# Interface mutations in a minibinder against an Okeania serpin

The target is a serpin domain-containing protein from unclassified Okeania.

Target sequence: MHKSQSNENIFISSISIAVSLSMTYNGAGGKTQEAMAKTLNFQGMSLEEINQANQDLGTLLNILNPEIKLNIANSIWAKKGISFYRSFLQVNQDFYQSQVRKINFNDPESVKIINNWVKDKTEGKIDEIIQKLSPNYVMLLLNAIYFKADWQKEFPEKSTQ

Starting binder sequence: MYVNIQIFGLNLKDILIRFKDKSQFAAVVTVRVGEDDDDDFPIEFSLINKPDDDDDDDEVEELLKKLAKKFGKNGDFDFIDKP

Modelled complex:
Amino acid sequence: MHKSQSNENIFISSISIAVSLSMTYNGAGGKTQEAMAKTLNFQGMSLEEINQANQDLGTLLNILNPEIKLNIANSIWAKKGISFYRSFLQVNQDFYQSQVRKINFNDPESVKIINNWVKDKTEGKIDEIIQKLSPNYVMLLLNAIYFKADWQKEFPEKSTQ
Amino acid sequence: MYVNIQIFGLNLKDILIRFKDKSQFAAVVTVRVGEDDDDDFPIEFSLINKPDDDDDDDEVEELLKKLAKKFGKNGDFDFIDKP
């Protein structure tokens, strides 16, 4: 629990960060993997255990309360012409249902395609995450979460009197 | 499985108690992986959320700073199948 705060935005942001970092972790090796594992509290867990736990979390969040709408979407946008390890792409597709798209980073239309994906997955709440693709990028990895709750502000009290 | 929730000090019961009003939130994390000069892949993280939470994301920002520092420069990642 974020005990000093009760901000729902902190909760949603934290899930988004955890999922995106777990997807990135699937490509980490050596000391980087150790550092990420320590930071993310994955020490002693296999990749399969971590990825299964994140998949189970997504399932659990979708069934918590019928008054909650939760969309979690993941995508990997890979620079066309770069050969990525199939195992890295596959594990993220299998456990995170990530869309994987190879795209021309030099085409200005690619910026629009990526931003439109974000807009669609966030029900229009976020319509732009990039203005351009740097020529030095080889991959973008995105997690997008949309959350809607329609809680009653107060329950109608049935007579207990 | 509460691995990711416990990383941020949250659990599902506390989350459900906190949703008392009608609310809509969205968040997008973008991980940008760059090309390097020496087979390392610099990584940048960014977060966008709505409604804006620009004043009180201290724990989230601290996590992002910790991750950037832990990766240092030139993290060891196996994304690209090089000959």
């Amino acid at each position: 629990m974020h005990k000093s705060q009760s901000n729902e935005n902190i909760f949603i942001s934290s899930i988004s960060i955890a999922v995106s970092l777990s997807m990135t972790y699937n490509g980490a090796g050596g000391k980087t993997q150790e550092a990420m594992a320590k930071t993310l509290n994955f020490q002693g867990m296999s990749l399969e255990e971590i990825n299964q736990a994140n998949q189970d979390l997504g399932t659990l969040l979708n069934i918590l309360n019928p008054e909650i709408k939760l969309n979690i979407a993941n995508s990997i946008w890979a620079k066309k012409g770069i050969s990525f390890y199939r195992s890295f792409l596959q594990v993220n597709q299998d456990f995170y249902q990530s869309q994987v798209r190879k795209i021309n980073f030099n085409d200005p239309e690619s910026v629009k395609i990526i931003n439109n994906w974000v807009k669609d997955k966030t029900e229009g709440k976020i319509d732009e995450i990039i203005q351009k693709l740097s020529p030095n990028y080889v991959m973008l990895l995105l997690n997008a979460i949309y959350f809607k709750a329609d809680w009653q502000k107060e329950f109608p009290e049935k007579s207990t009197q | 499985m509460y691995v990711n929730i416990q990383i941020f000090g949250l659990n599902l019961k506390d989350i459900l108690i906190r949703f008392k009003d009608k609310s809509q939130f969205a968040a997008v994390v973008t991980v940008r992986v760059g090309e390097d000069d020496d087979d390392d892949f610099p990584i940048e993280f960014s977060l966008i959320n709505k409604p804006d939470d620009d004043d009180d994301d201290d724990e989230v920002e601290e996590l992002l700073k910790k991750l950037a520092k832990k990766f240092g420069k030139n993290g060891d990642f196996d994304f690209i199948d090089k000959p």

All structures and binding outcomes described here are computational predictions, and none has been measured.

## Strand 1 and the surrounding helices and loops

With R18I+A26N, predicted affinity is far lower than for the starting design, which remains the working design. Binder A26, in strand 1, fits among target T122, K125, I126 and Y146, whereas R18, in helix 1, only grazes target E8. The variant cannot be placed reliably on the target. A larger, polar asparagine plausibly fits poorly in the alanine's site, although a contribution from R18I cannot be excluded.

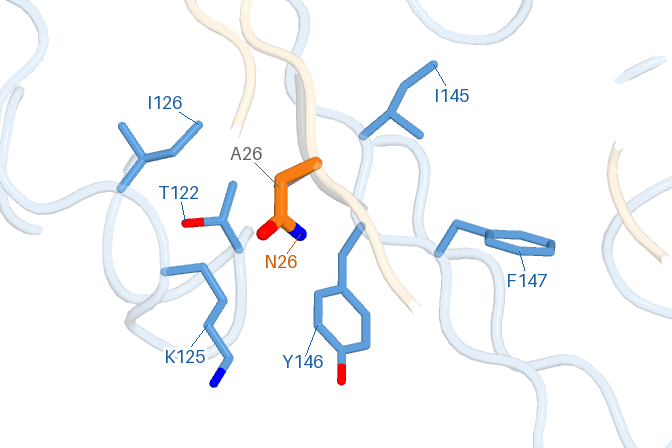
A26N beside target T122, K125, I126 and Y146, with the old side chain in gray, the new one in orange and target residues in blue. The close-ups each come from a single predicted structure, whose polar contacts are dashed; the description keeps to bonds found in a majority of the models.

R32N+F45L leaves predicted affinity about the same and is not retained. In binder strand 1, N32 keeps the arginine's contact with target Y137 but loses its contact with L140 and its hydrogen bond to the I129 backbone. In strand 2, binder L45 meets target L21 as the phenylalanine does. Neither the long arginine nor the aromatic ring appears essential.

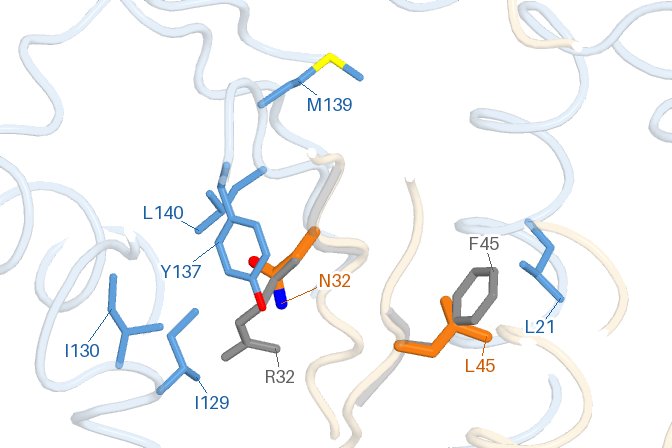
R32N and F45L with target L21, I129, Y137 and L140.

The variant I15N+K22A+D53F+L67V is predicted to be harmless, and the working design is unchanged. The new loop residue F53 lies against target N9, I10 and S13, where aspartate only skims N9. Meanwhile, binder N15 loses target F11, binder V67 keeps target L21 but not T39, and position 22 stays peripheral. The gains may offset the losses, or all these contacts may matter little.

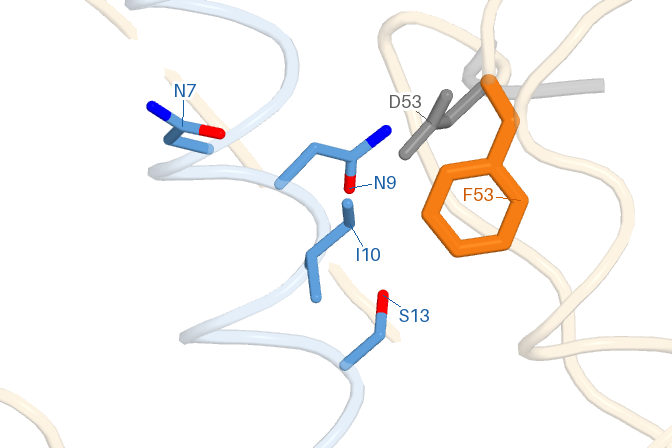
D53F with target N9, I10 and S13.

Predicted affinity hardly changes with K20F+E59K, which is set aside. Binder loop position 20 makes only glancing contact with target W151 as either residue, and position 59, in helix 2, has no persistent partner with either charge. Both side chains seem too peripheral for their chemistry to count.

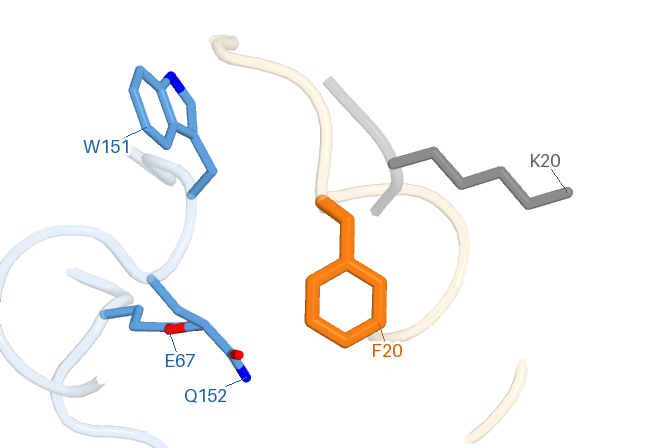
K20F with target W151 and Q152.

R18L+L64Y+D78I+D81S is predicted to impair binding and is dropped. In the binder's C-terminal loop, I78 and S81 preserve the backbone hydrogen bonds to target G27 and S83, respectively, although S81 no longer rests against S83. Binder Y64 still meets target I17, and L18 loses a marginal contact with target E8. Elsewhere, contacts with target T39, I126 and Y146 are lost as others form with A35 and L140. These scattered changes do not identify a cause.

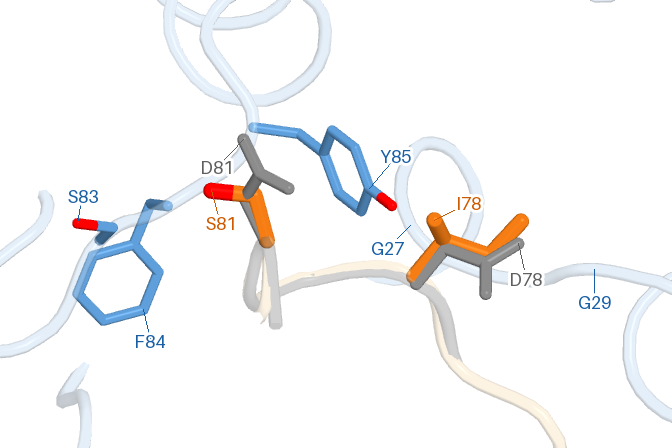
D78I and D81S with target G27, S83 and Y85.

## Strand 1 and the loop leading into it

On introducing Y2E+V33G, predicted affinity decreases sharply, so neither mutation is kept. Binder V33 pairs its backbone with target V138 and M139 and lays its side chain against both, while Y2, near the N-terminus, only brushes target L60. No dependable complex is obtained for the variant. Glycine removes the hydrophobic side chain and is a poor strand former, making V33G the likelier, though unproven, cause.

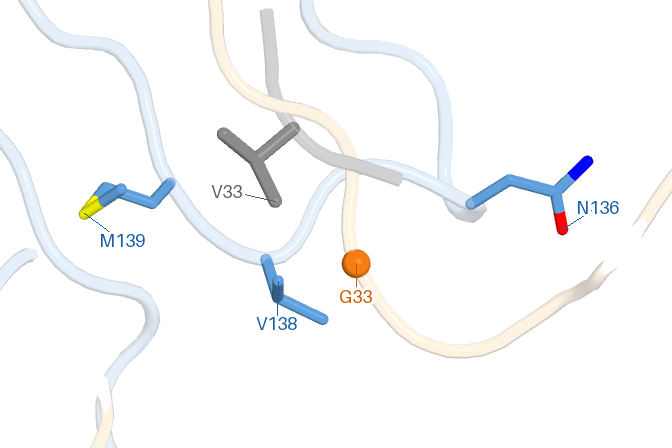
V33G, overlaid on the working design's pose, with target N136, V138 and M139.

D21K+R32T+V33I+I48K has little effect on predicted affinity and is not carried forward. Binder I33 maintains the backbone pairing with target V138 and M139, consistent with a preference for a β-branched hydrophobic residue. Binder T32, like asparagine before it, retains only target Y137. In strand 2, K48 exchanges contact with target I129 for a hydrogen bond to the target E128 backbone and still touches I126, probably through its aliphatic stem. Binder K21 stays at the margin.

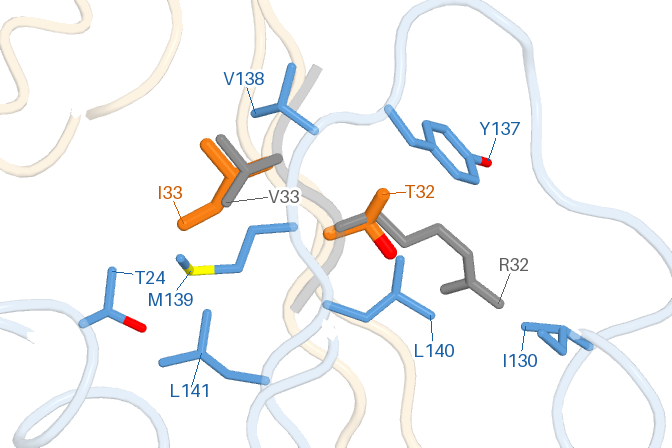
V33I and R32T with target Y137, V138 and M139.

R18N+F19L is predicted to be neutral, leaving the working design as it is. Binder L19, in the loop before strand 1, reaches the same target residues as phenylalanine: E8, F147 and W151. A smaller hydrophobic side chain thus seems sufficient. Binder N18, like arginine, is only loosely associated with target E8.

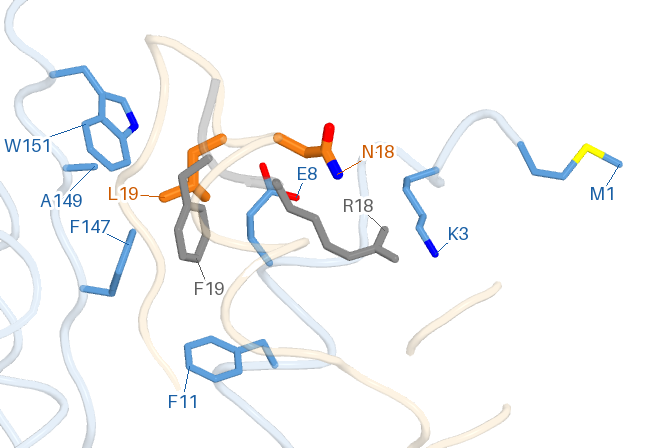
F19L and R18N with target E8, F147 and W151.

For V3W+Q24P+D53Q+K66T, predicted affinity is essentially unchanged, and the variant is not adopted. Binder P24 loses the glutamine's hydrogen bond to target Y146 but sits against K125, Y146 and K148. Proline usually disrupts strands, and may be tolerated here because it lies near the strand's start and the backbone bonds to the target come from its neighbours. Binder W3, Q53 and T66 make no lasting contact.

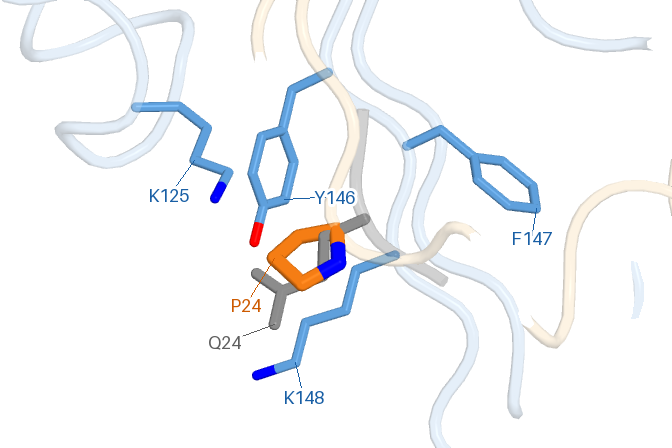
Q24P with target K125, Y146 and K148.

D21W+A27N is predicted to be very harmful and is discarded. Binder A27 lies mid-strand, its backbone hydrogen-bonded to target I145, whereas loop residue D21 scarcely reaches target W151. The variant's position on the target is too uncertain to assign contacts. As at position 26, asparagine may crowd a site suited to alanine, but its effect is not separated from that of D21W.

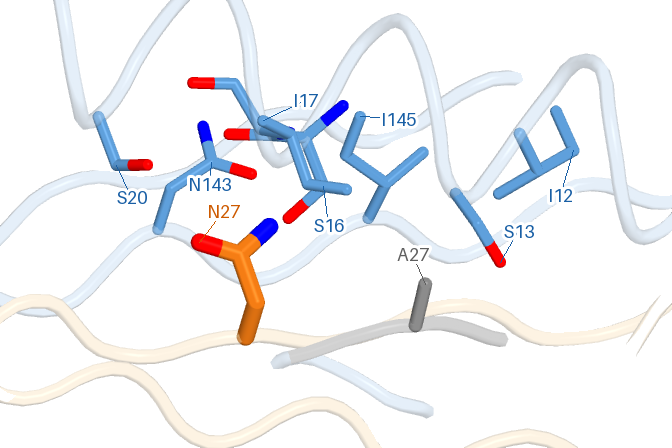
A27N, overlaid on the working design's pose, with target I12, S13, S16 and I145.

With F19L+S23Y+V29S+D56S, predicted affinity increases, and this variant becomes the working design. Binder V29 places a nonpolar side chain against target S16, I17 and S20. Serine keeps the backbone pairing with target N143 and adds hydrogen bonds to S16 and S20, which suggests a better match to these hydroxyl groups. In helix 2, binder S56 gains contact with target S6, N9 and I10, where aspartate has no stable partner. Binder Y23 preserves the backbone bond to target A149, and L19 lies against target I12 and F147. F19L was neutral alongside R18N, which points toward the other mutations without isolating any one.

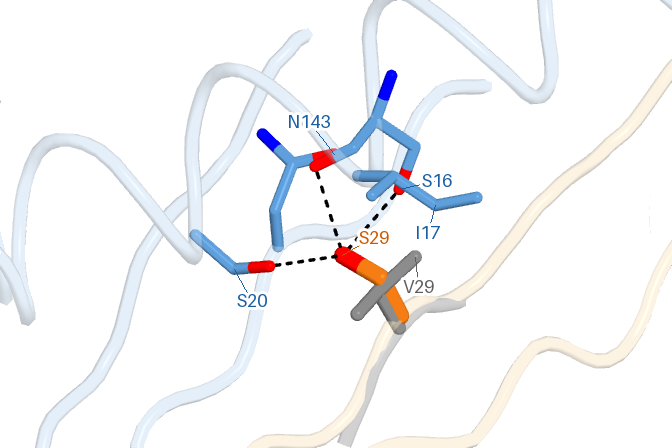
V29S with target S16, I17, S20 and N143.

## The C-terminal loop

D38T+F77Q is predicted to impair binding severely and is not retained. Binder F77 nestles among target T24, G27, A28, T32 and M36, while glutamine only skirts G27 and G29. Binder position 38 has no steady partner before or after. Loss of the ring's broad nonpolar surface is therefore the most plausible explanation.

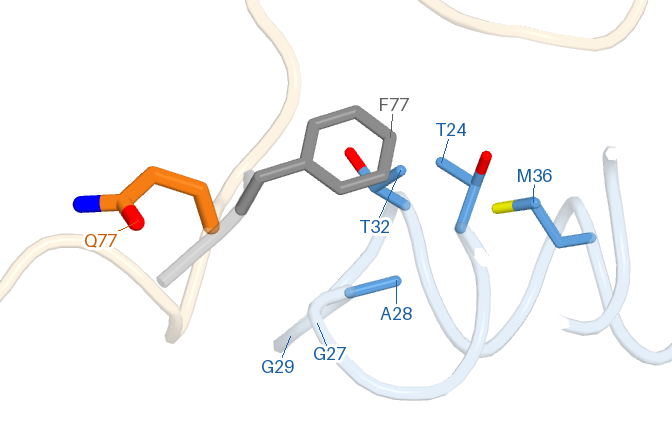
F77Q with target T24, G27, A28, T32 and M36.

Predicted affinity is higher with V3L+D76E, and both mutations enter the working design. Binder E76 retains the aspartate's backbone hydrogen bonds to target G29 and T32, gives up packing against G29 and adds a hydrogen bond to the K31 backbone. The extra methylene may supply the necessary reach. Binder position 3 has no consistent contact either way, but neighbouring Y2 loses its contacts with target D56, L57 and L60, so an indirect effect of V3L remains possible.

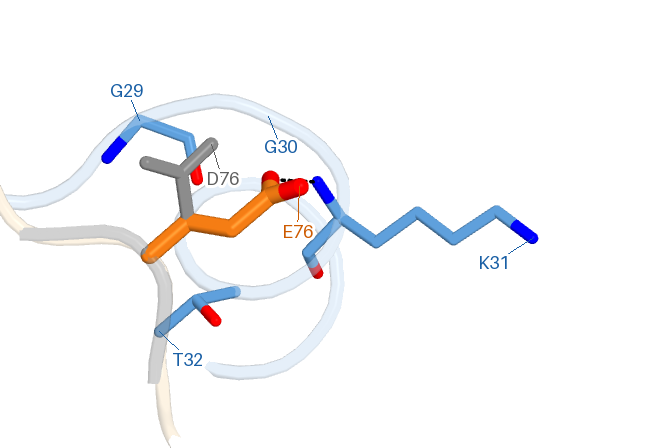
D76E with target G29, K31 and T32.

## Side chains near the ends of strand 1

Q24E+V33I is predicted to improve binding and is carried forward. Binder E24 keeps the hydrogen bond to target Y146, contacts K148 and forms a salt bridge with K125, as suits an acid near two lysines. Binder I33 holds its backbone pairing while its side chain exchanges target M139 for L141, still touching V138. Since V33I also appeared in a neutral variant, the added charge is the likelier contributor, though it is not tested alone.

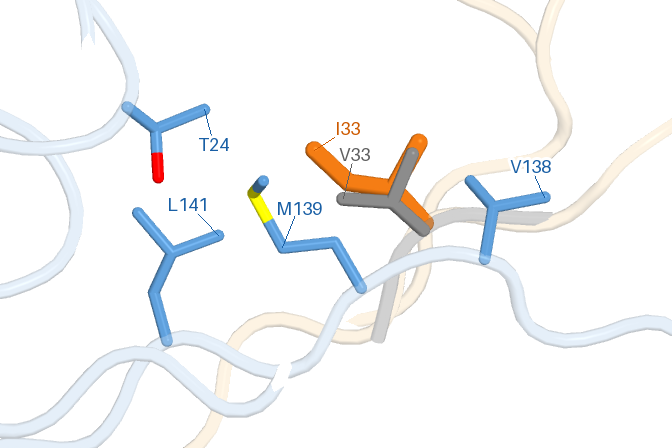
V33I with target V138, M139 and L141.

M1L+F25Y yields about the same predicted affinity, and the working design stands. Binder Y25 keeps the contacts with target N9 and I12 and the backbone bond to F147, and adds a hydrogen bond to S13. Binder N49 simultaneously loses its own bond to that serine, so one interaction may simply replace another. At the binder's N-terminus, L1 only grazes target A53.

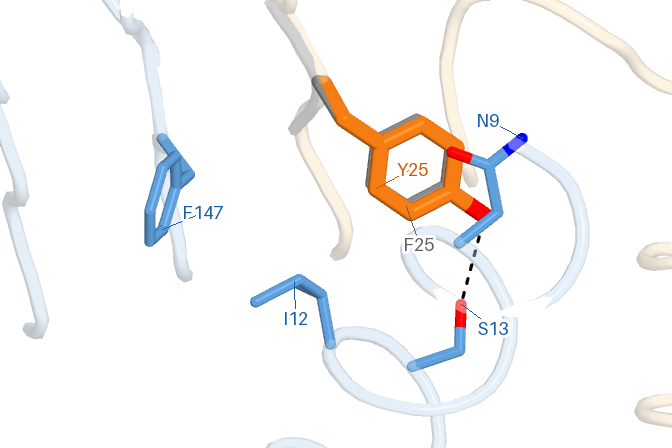
F25Y with target N9, I12, S13 and F147.

## The whole interface

The best design carries V3L+F19L+S23Y+Q24E+V29S+V33I+D56S+D76E. Its predicted affinity is far higher than that of the starting design, and its interface is modelled with confidence.

Final binder sequence: MYLNIQIFGLNLKDILIRLKDKYEFAAVSTVRIGEDDDDDFPIEFSLINKPDDDDSDDEVEELLKKLAKKFGKNGEFDFIDKP

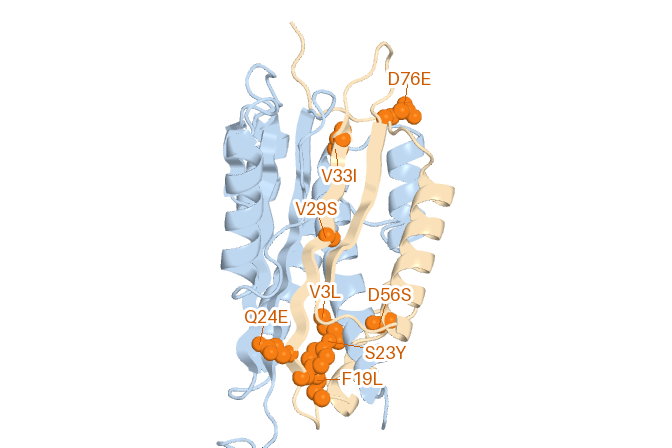
The final complex, with the target in pale blue, the binder in pale orange and side chains that differ from the start as orange spheres.

The predictions favor a binder whose strand 1, residues 23 to 33, pairs backbone to backbone with the target between V138 and A149. The favored strand has an acid at 24 near target K125 and K148, an aromatic ring at 25, alanines at 26 and 27, and a small hydroxyl side chain at 29 beside target S16 and S20. Valines at 28 and 31, which were not varied, meet largely hydrophobic surfaces, and position 33 accepts valine or isoleucine.

The binder's C-terminal loop appears to provide a second anchor, with glutamate at 76 reaching the target K31 backbone, phenylalanine at 77 against target T24, A28 and T32, and backbone bonds from 78, 79 and 81. Binder positions 19, 32 and 45 tolerate smaller side chains.

The changes to avoid are asparagine at 26 or 27, glycine at 33 and glutamine at 77. Each accompanies a large predicted loss, although always alongside a second mutation.